# Nanobody variants against the archaeal protein B6U71_00955

The target was B6U71_00955, an archaeal protein of the UPF0179 family. Its binding site centred on an exposed strand edge, flanked by loops and short helices.

Target sequence: MITLIGKALAEEGLEFQYRGPLMECRTCKLKNVCFNLDEGKWYRITKIRDKEHDCKIHEGGKVVTVEVEEIPVPIIISAKNVVEGETITYKPVSCRDTKCEYYPLCHPIGLREGDKIKIVKVLENVECDKKNLKKVLVTW

Starting nanobody: QVQLQESGGGLVQPGGSLRLSCAASGFTVSNYRMYWVRQAPEKGLEWVSTISFYEGSTYYKDSVKGRFTVSRDNAKNTLYLQMNSLKPEDAAQYYCAKNVYIDGMWAATFYSRGQGTQVTVSS

Predicted structure:
């Protein structure tokens, strides 16, 4: 998968979460290449290509073409009927304690209730006072 | 309260070694991708290394591969960066960070980082 990234960040092995385009980028002539990633997903840079482009918005004014791969994302879900390799419909954990250290895993960016997710790996049970939860790696 | 505190920086001669520490509180470091980044006076933030949360895989920028090693001690909830064969180009303020976000393909947006620790390499 090919995208554009700010030259200062273009290093093989960098893992990052894509949070979507800035408003200023929506009118850029490069937007179709810059916006080809999915919000909330994680990627790893696997190769840096030599082609640079000017960008008025990015720090340093340059972006470079990179190759990225999607990497599985850790989330916490209900333990009910969690099977490695299955595709399920995502339902967020109902607890909304934003002070909890697990909050970003229970309410991951980029997933909405109803999204289809594939369970790549079941990791561990999560101790939560009122819920039977598991940490899993997913793709979608 | 998420807090990160870096330490272990200092003045070292070229070829020398330093070990940086990042003590974390308010979260478990093994549950997150943890990053080392640095900033030299005339440069923006630069990614140095990552340790992945799940399997502990490590990744490095090309210029530090073979010289730097990232690790963690889960019992101490602490991240480390062992820096060997230091060069003048490694002089910077070093920070650890929990997760890295990229908005619009541009500068890293750090969810949390500490105050940093200064590494100075002088000949």
């Amino acid at each position: 998968m090919i995208t554009l990234i700010g030259k200062a960040l273009a290093e093989e092995g960098l893992e990052f979460q894509y949070r979507g385009p800035l408003m200023e980028c929506r009118t850029c002539k490069l937007k179709n290449v810059c916006f080809n990633l999915d919000e909330g997903k994680w990627y790893r840079i696997t190769k840096i290509r030599d082609k640079e482009h000017d960008c008025k918005i990015h720090e340093g004014g340059k972006v470079v073409t990179v190759e990225v791969e999607e990497i599985p994302v850790p989330i916490i879900i209900s333990a009910k009927n969690v099977v490695e390799g299955e595709t399920i419909t995502y339902k967020p954990v109902s607890c909304r304690d934003t002070k909890c250290e697990y909050y970003p895993l229970c309410h991951p960016i980029g997933l909405r209730e109803g999204d289809k997710i594939k369970i790549v790996k079941v990791l561990e049970n999560v101790e939560c006072d009122k819920k039977n939860l598991k940490k899993v790696l997913v793709t979608w | 309260q998420v807090q990160l505190q870096e330490s272990g920086g200092g003045l070292v001669q070229p070829g020398g070694s330093l070990r940086l520490s990042c003590a974390a509180s308010g979260f478990t470091v093994s549950n997150y991708r943890m990053y080392w980044v640095r900033q030299a006076p005339e440069k923006g933030l630069e990614w140095v290394s990552t340790i992945s949360f799940y399997e502990g895989s490590t990744y490095y920028k090309d210029s530090v591969k073979g010289r730097f090693t990232v690790s963690r001690d889960n019992a101490k909830n602490t991240l480390y960066l062992q820096m060997n064969s230091l060069k003048p180009e490694d002089a910077a303020q070093y920070y650890c960070a929990k997760n890295v976000y990229i908005d619009g393909m541009w500068a890293a947006t750090f969810y949390s980082r500490g105050q940093g620790t200064q590494v100075t390499v002088s000949s």

All structures were computed, and each outcome came from comparing predicted interfaces rather than from measurement. Each mutant was made from the best design so far, called the parent. Numbering is sequential along each chain, and residues belong to the nanobody unless marked as the target's.

## The strand edge and the CDR3 tip

The first mutant, Y101F with I102L in CDR3, was predicted to bind about as tightly as the start, which remained the parent. F101 lay against target Q17 and R19 as the tyrosine had, and L102 kept the backbone hydrogen bonds to both while trading target I5 and L9 for Y18. These conservative changes apparently left the main-chain pairing intact.

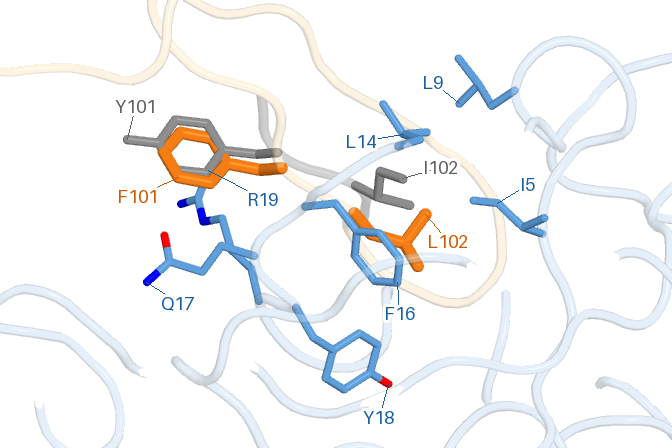
Y101F and I102L beside target F16, Q17, Y18 and R19, with old side chains gray, new ones orange and target residues blue. These views use one predicted model apiece and draw its polar contacts as dashes; the description keeps to bonds found in a majority of the models.

R33Q, in CDR1, made no appreciable difference to predicted binding and was not kept. The arginine's salt bridge to target E15 became a hydrogen bond, and contact with target W42 survived, suggesting that a neutral polar group sufficed.

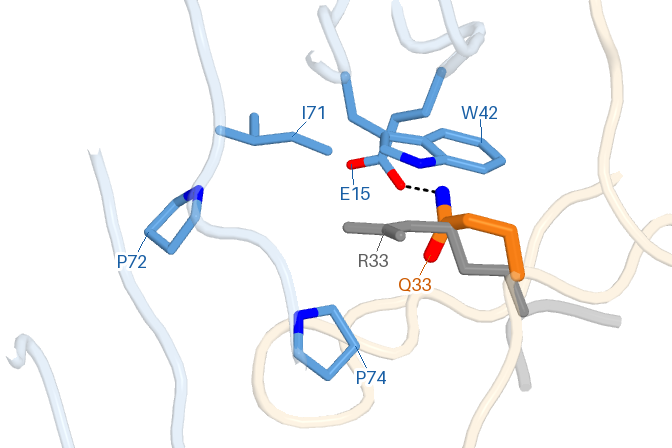
R33Q near target E15, W42 and I71.

With M105G and W106G at the CDR3 tip, the nanobody was predicted to bind more tightly, and this became the parent. The methionine had rested on target L4, I5 and C34, and the tryptophan on target L22, I57 and H58. Without that bulk, G106 took over the backbone hydrogen bond to target G6 from position 105 and added one to target H58. The glycines may have let the main chain settle more comfortably, though their effects were not separated.

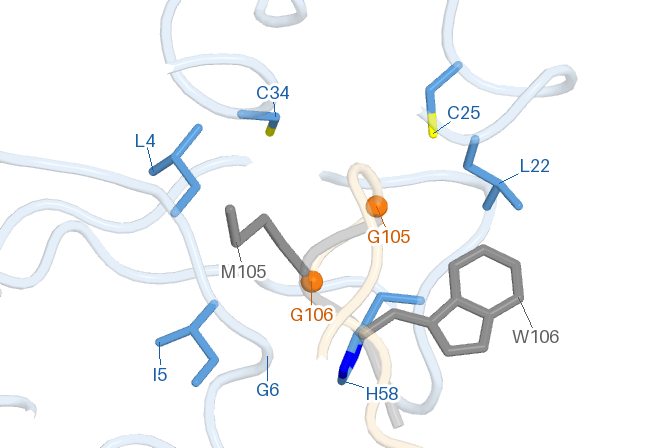
M105G and W106G among target L4, I5, G6, L22, C34 and H58.

Pairing R33N with V100L left predicted binding essentially unchanged, so the parent stayed. Asparagine, like glutamine, hydrogen-bonded to target E15. In CDR3, L100 retained the backbone bond to target Q17 and reached target L14 and F16, without a net benefit for the pair.

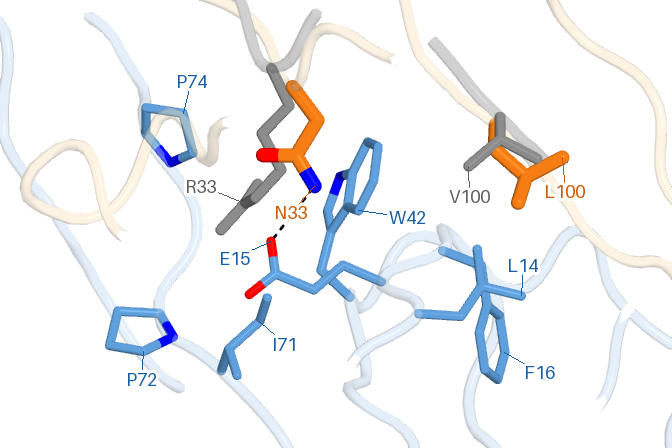
R33N and V100L near target L14, E15, F16 and W42.

The CDR3 mutant A107R was predicted to bind more tightly and was carried forward. Alanine had only grazed target H58, whereas arginine lay against both target I57 and H58. No salt bridge appeared, so the gain probably came from the longer side chain covering more of this loop.

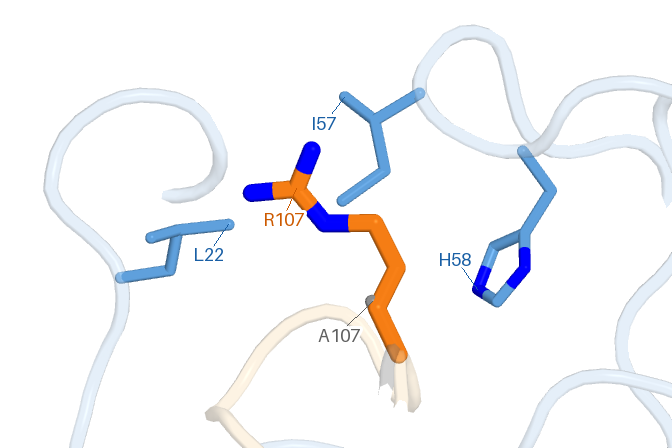
A107R beside target L22, I57 and H58.

G106Q gave a nanobody predicted to bind more weakly, and it was dropped. Glutamine contacted target L4 and I5 and hydrogen-bonded to the backbone of target L4 and C34. However, the main-chain bond to target G6 disappeared and R107 came off target I57, as though making room for a side chain had displaced the loop.

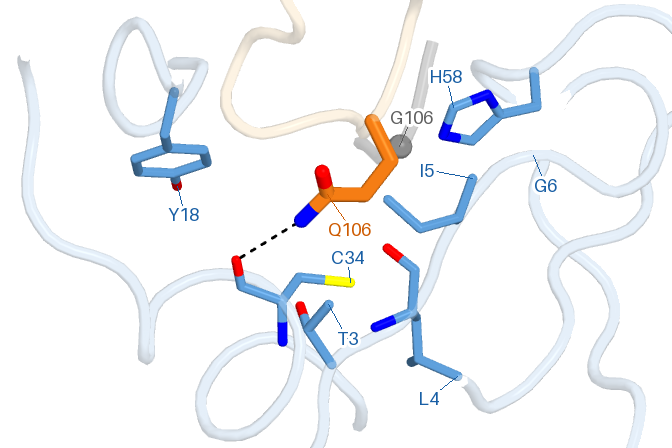
G106Q among target L4, I5, G6 and C34.

The double mutant G104R and G106N was predicted to bind far more weakly and was discarded. R104 found contacts with target Y18, P21, C34 and F35, and N106 with target G6 and H58. Yet the backbone bonds from positions 104, 105 and 106 to target G20, H58 and G6 were all lost. The turn probably relied on glycine's small size and conformational freedom.

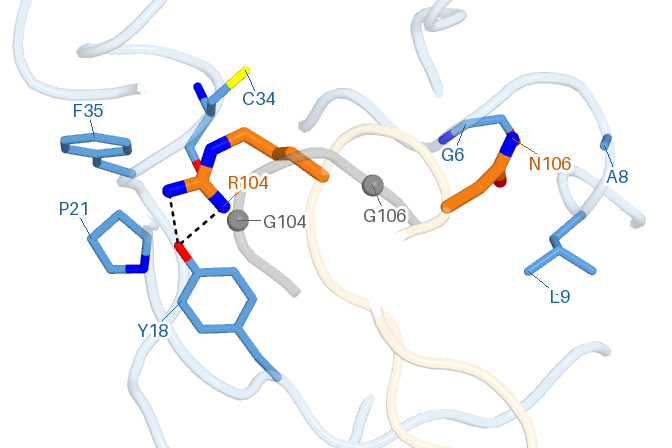
G104R and G106N near target G6, Y18, P21, C34 and F35, with the old binder laid onto the new pose.

## Around target R19

Y111D, late in CDR3, was predicted to bind more tightly and became the parent. The tyrosine had made no persistent contact with the target, while aspartate formed a salt bridge with target R19. A complementary charge at a previously unengaged position plausibly explained the gain.

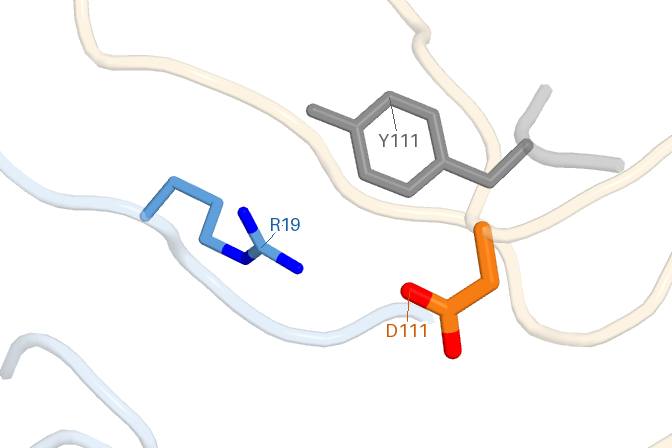
Y111D with target R19.

For Y101S, predicted binding was about level with the parent, which was retained. Serine still touched target Q17 and R19 but lacked the tyrosine's hydrogen bond to the latter, suggesting that this bond contributed little.

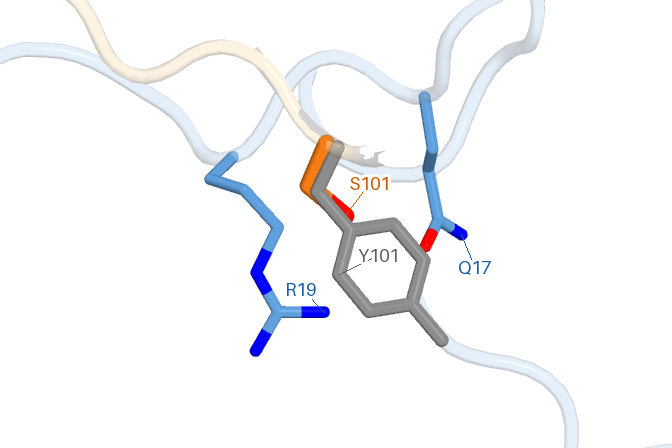
Y101S beside target Q17 and R19.

## The flanks of the site

Combining T50R and F53L in CDR2 produced a mutant predicted to bind far more weakly, and neither mutation was kept. Unlike threonine, R50 reached the target, forming a salt bridge with target E15 but also approaching the positive target R44. L53 held on to target P74 while losing the ring's contacts with target L123 and L137. Repulsion, reduced hydrophobic cover or both could have been responsible.

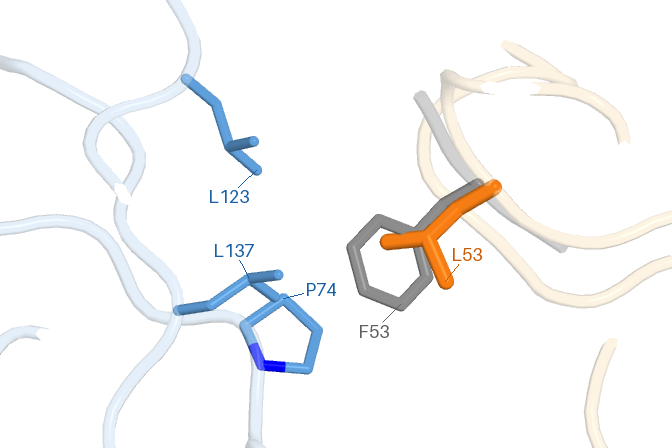
F53L near target P74, L123 and L137.

Back in CDR3, G105L with R107I was predicted to bind much like the parent and was set aside. L105 kept the backbone bond to target H58 and added contacts with target L22 and I57, while I107 largely withdrew from target I57 and H58. A gain and a loss may have cancelled, but position 105 evidently had room for a side chain.

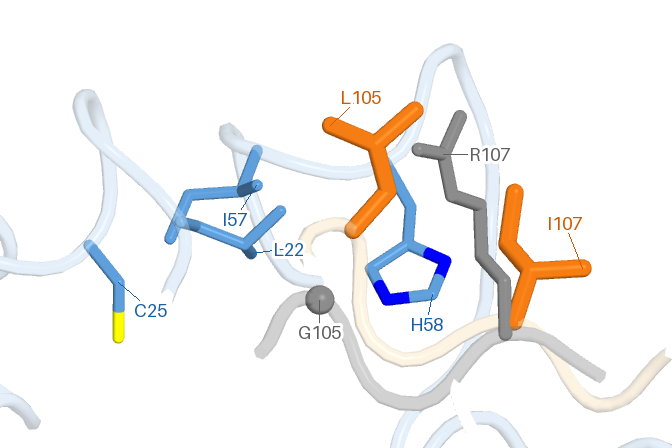
G105L and R107I around target L22, I57 and H58.

The mutant carrying Y32D in CDR1 and D103S in CDR3 was predicted to bind more weakly and went no further. D32 gained a salt bridge to target K135 but lost the tyrosine's hydrogen bond to the backbone of target E101, and T28 lost a bond to that residue too. S103 leaned on target L22, which the aspartate had only brushed. The contacts did not reveal which mutation was costly.

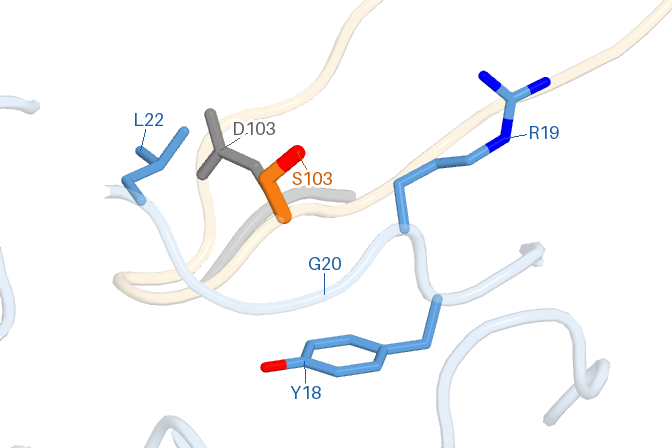
D103S near target Y18, R19, G20 and L22.

## Around target E15 and W42

With R33D and the CDR3 mutation N99I, the nanobody was predicted to bind far more weakly, and the parent stood. Position 99 contacted target W42 either way, but D33 replaced the salt bridge to target E15 with two neighbouring negative charges. Since neutral amides had been tolerated at 33, repulsion was a likely cause, although N99I may have contributed.

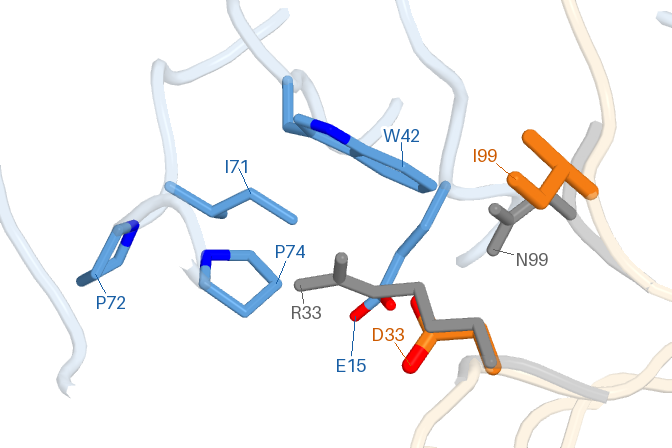
R33D and N99I beside target E15 and W42.

Y35I in CDR1, together with N99L, was predicted to bind more weakly and was not retained. The tyrosine had touched target L14 and hydrogen-bonded to the backbone of target E15, whereas the shorter isoleucine made no lasting contact. L99 stayed on target W42. Losing the ring may have left a gap, though a cost from replacing the polar N99 could not be excluded.

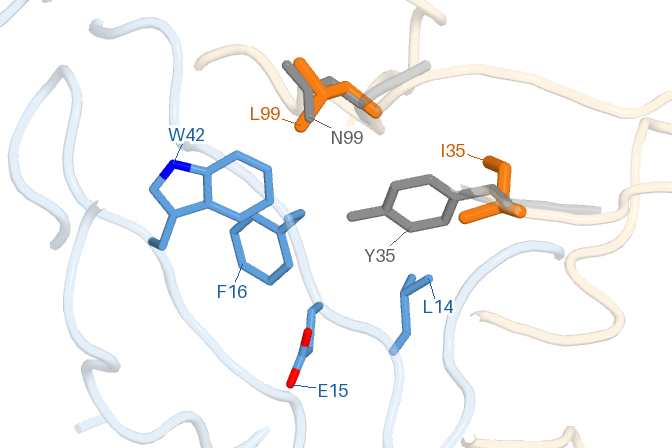
Y35I and N99L near target L14, E15 and W42.

Y32V plus the CDR2 mutation Y59Q had little effect on predicted binding, leaving the parent in place. Position 59 remained at the fringe of target G13, E15 and R44. V32 lost the hydrogen bond to target E101, but N31 gained one to that residue, perhaps compensating.

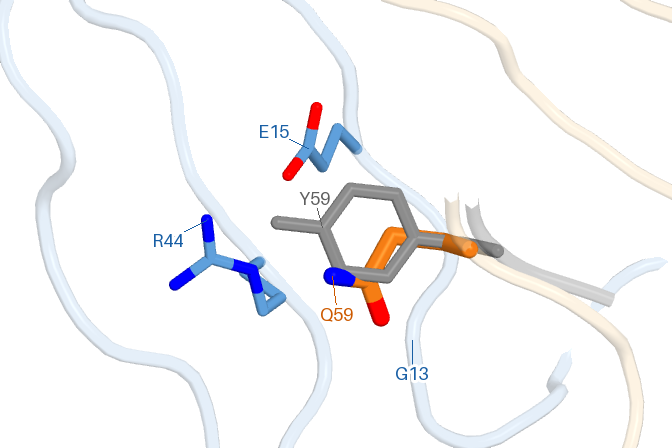
Y59Q near target G13, E15 and R44.

## Along the strand edge and its neighbours

The next mutant, Y54F in CDR2 with V100Y, was predicted to bind more weakly and was dropped. F54 lay on target L123 and L137 but had no hydroxyl to bond with the backbone of the former. Y100 kept its main-chain bond to target Q17 and added contact with target L14. Either the missing hydroxyl or the extra bulk might have mattered; the contacts did not settle it.

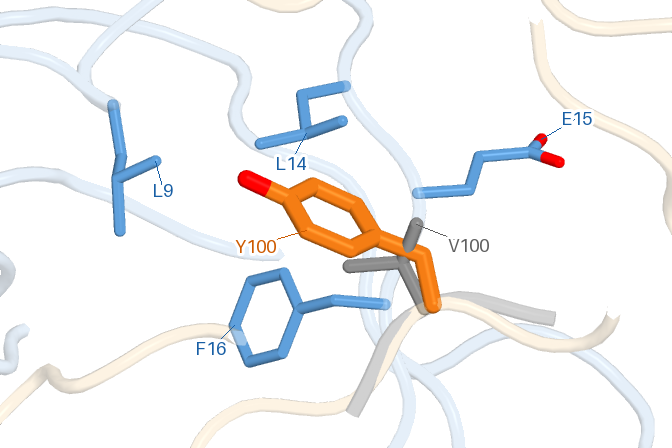
V100Y among target L9, L14, E15 and F16.

Y35F with Y101W yielded a nanobody predicted to bind more tightly, and both mutations were kept. F35 gave up the hydrogen bond to target E15 but rested against target E15 and W42. W101 lost the bond to target R19, yet its larger ring spread beyond target Q17 and R19 onto Y18 and I109. Broader aromatic packing probably outweighed the lost bonds, although neither mutation was tested alone.

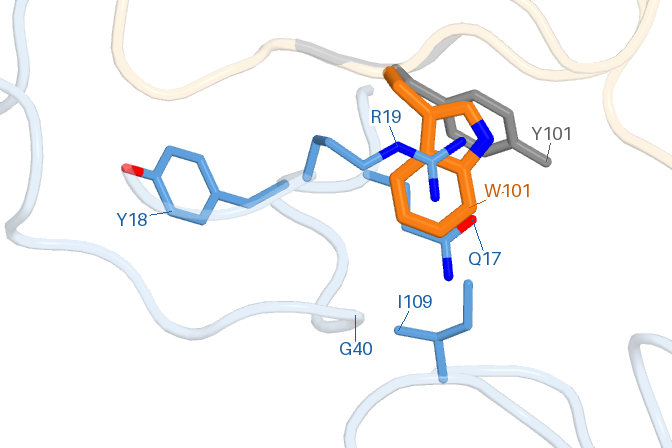
Y101W beside target Q17, Y18, R19 and I109.

When D103S was combined with R107F, the mutant was predicted to bind far more weakly and was rejected. S103 kept contact with target L22 but lost target R19, and F107 only skimmed target I57 and H58, where arginine had lain. Both sides of the CDR3 tip thus appeared to loosen. D103S had featured in the Y32D mutant too, making it a suspect, but it was never isolated.

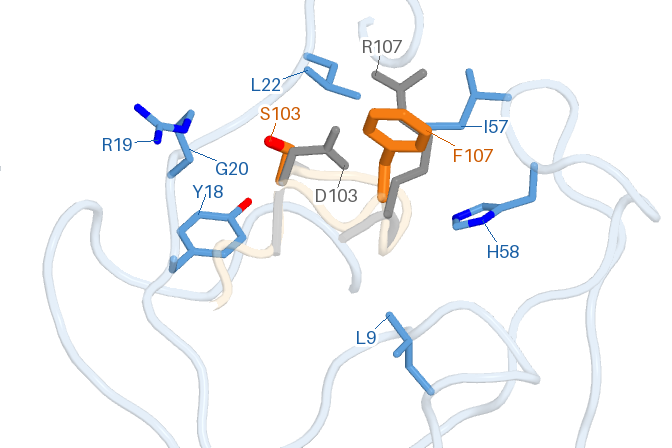
D103S and R107F around target R19, L22, I57 and H58.

## The whole interface

The best design carried Y35F, Y101W, M105G, W106G, A107R and Y111D. It was predicted to bind far more tightly than the start, with a confidently modelled interface.

Final nanobody: QVQLQESGGGLVQPGGSLRLSCAASGFTVSNYRMFWVRQAPEKGLEWVSTISFYEGSTYYKDSVKGRFTVSRDNAKNTLYLQMNSLKPEDAAQYYCAKNVWIDGGGRATFDSRGQGTQVTVSS

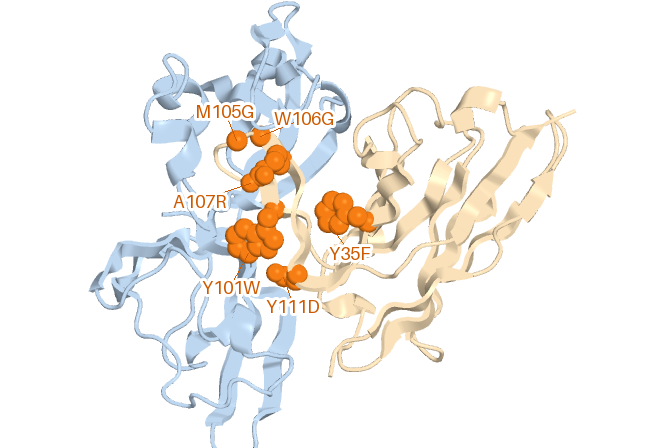
The final complex, with the target pale blue, the binder pale orange and side chains that differ from the start as orange spheres.

The predictions favored a CDR3 held by its main chain, with V100 and I102 paired to target Q17 and R19, and positions 104 to 106 bonded to target G20, H58 and G6. Glycine suited 104 and 106, while 105 also tolerated leucine. They favored a long arginine at 107 across target I57 and H58, and aspartate at 111, although its salt bridge to target R19 was not a steady feature of the final model.

Around that core, the preferred design placed aromatic rings at 35 against target W42, at 53 against target P74 and L137, and at 101 over target Q17 to R19. Facing target E15, position 33 accepted arginine or a neutral amide. The predictions argued against side chains at 106 and, with the uncertainty of paired mutations, against bulk at 104, an acid at 32 or 33, arginine at 50, tyrosine at 100, a hydrophobic residue at 99, and replacing Y54 or D103.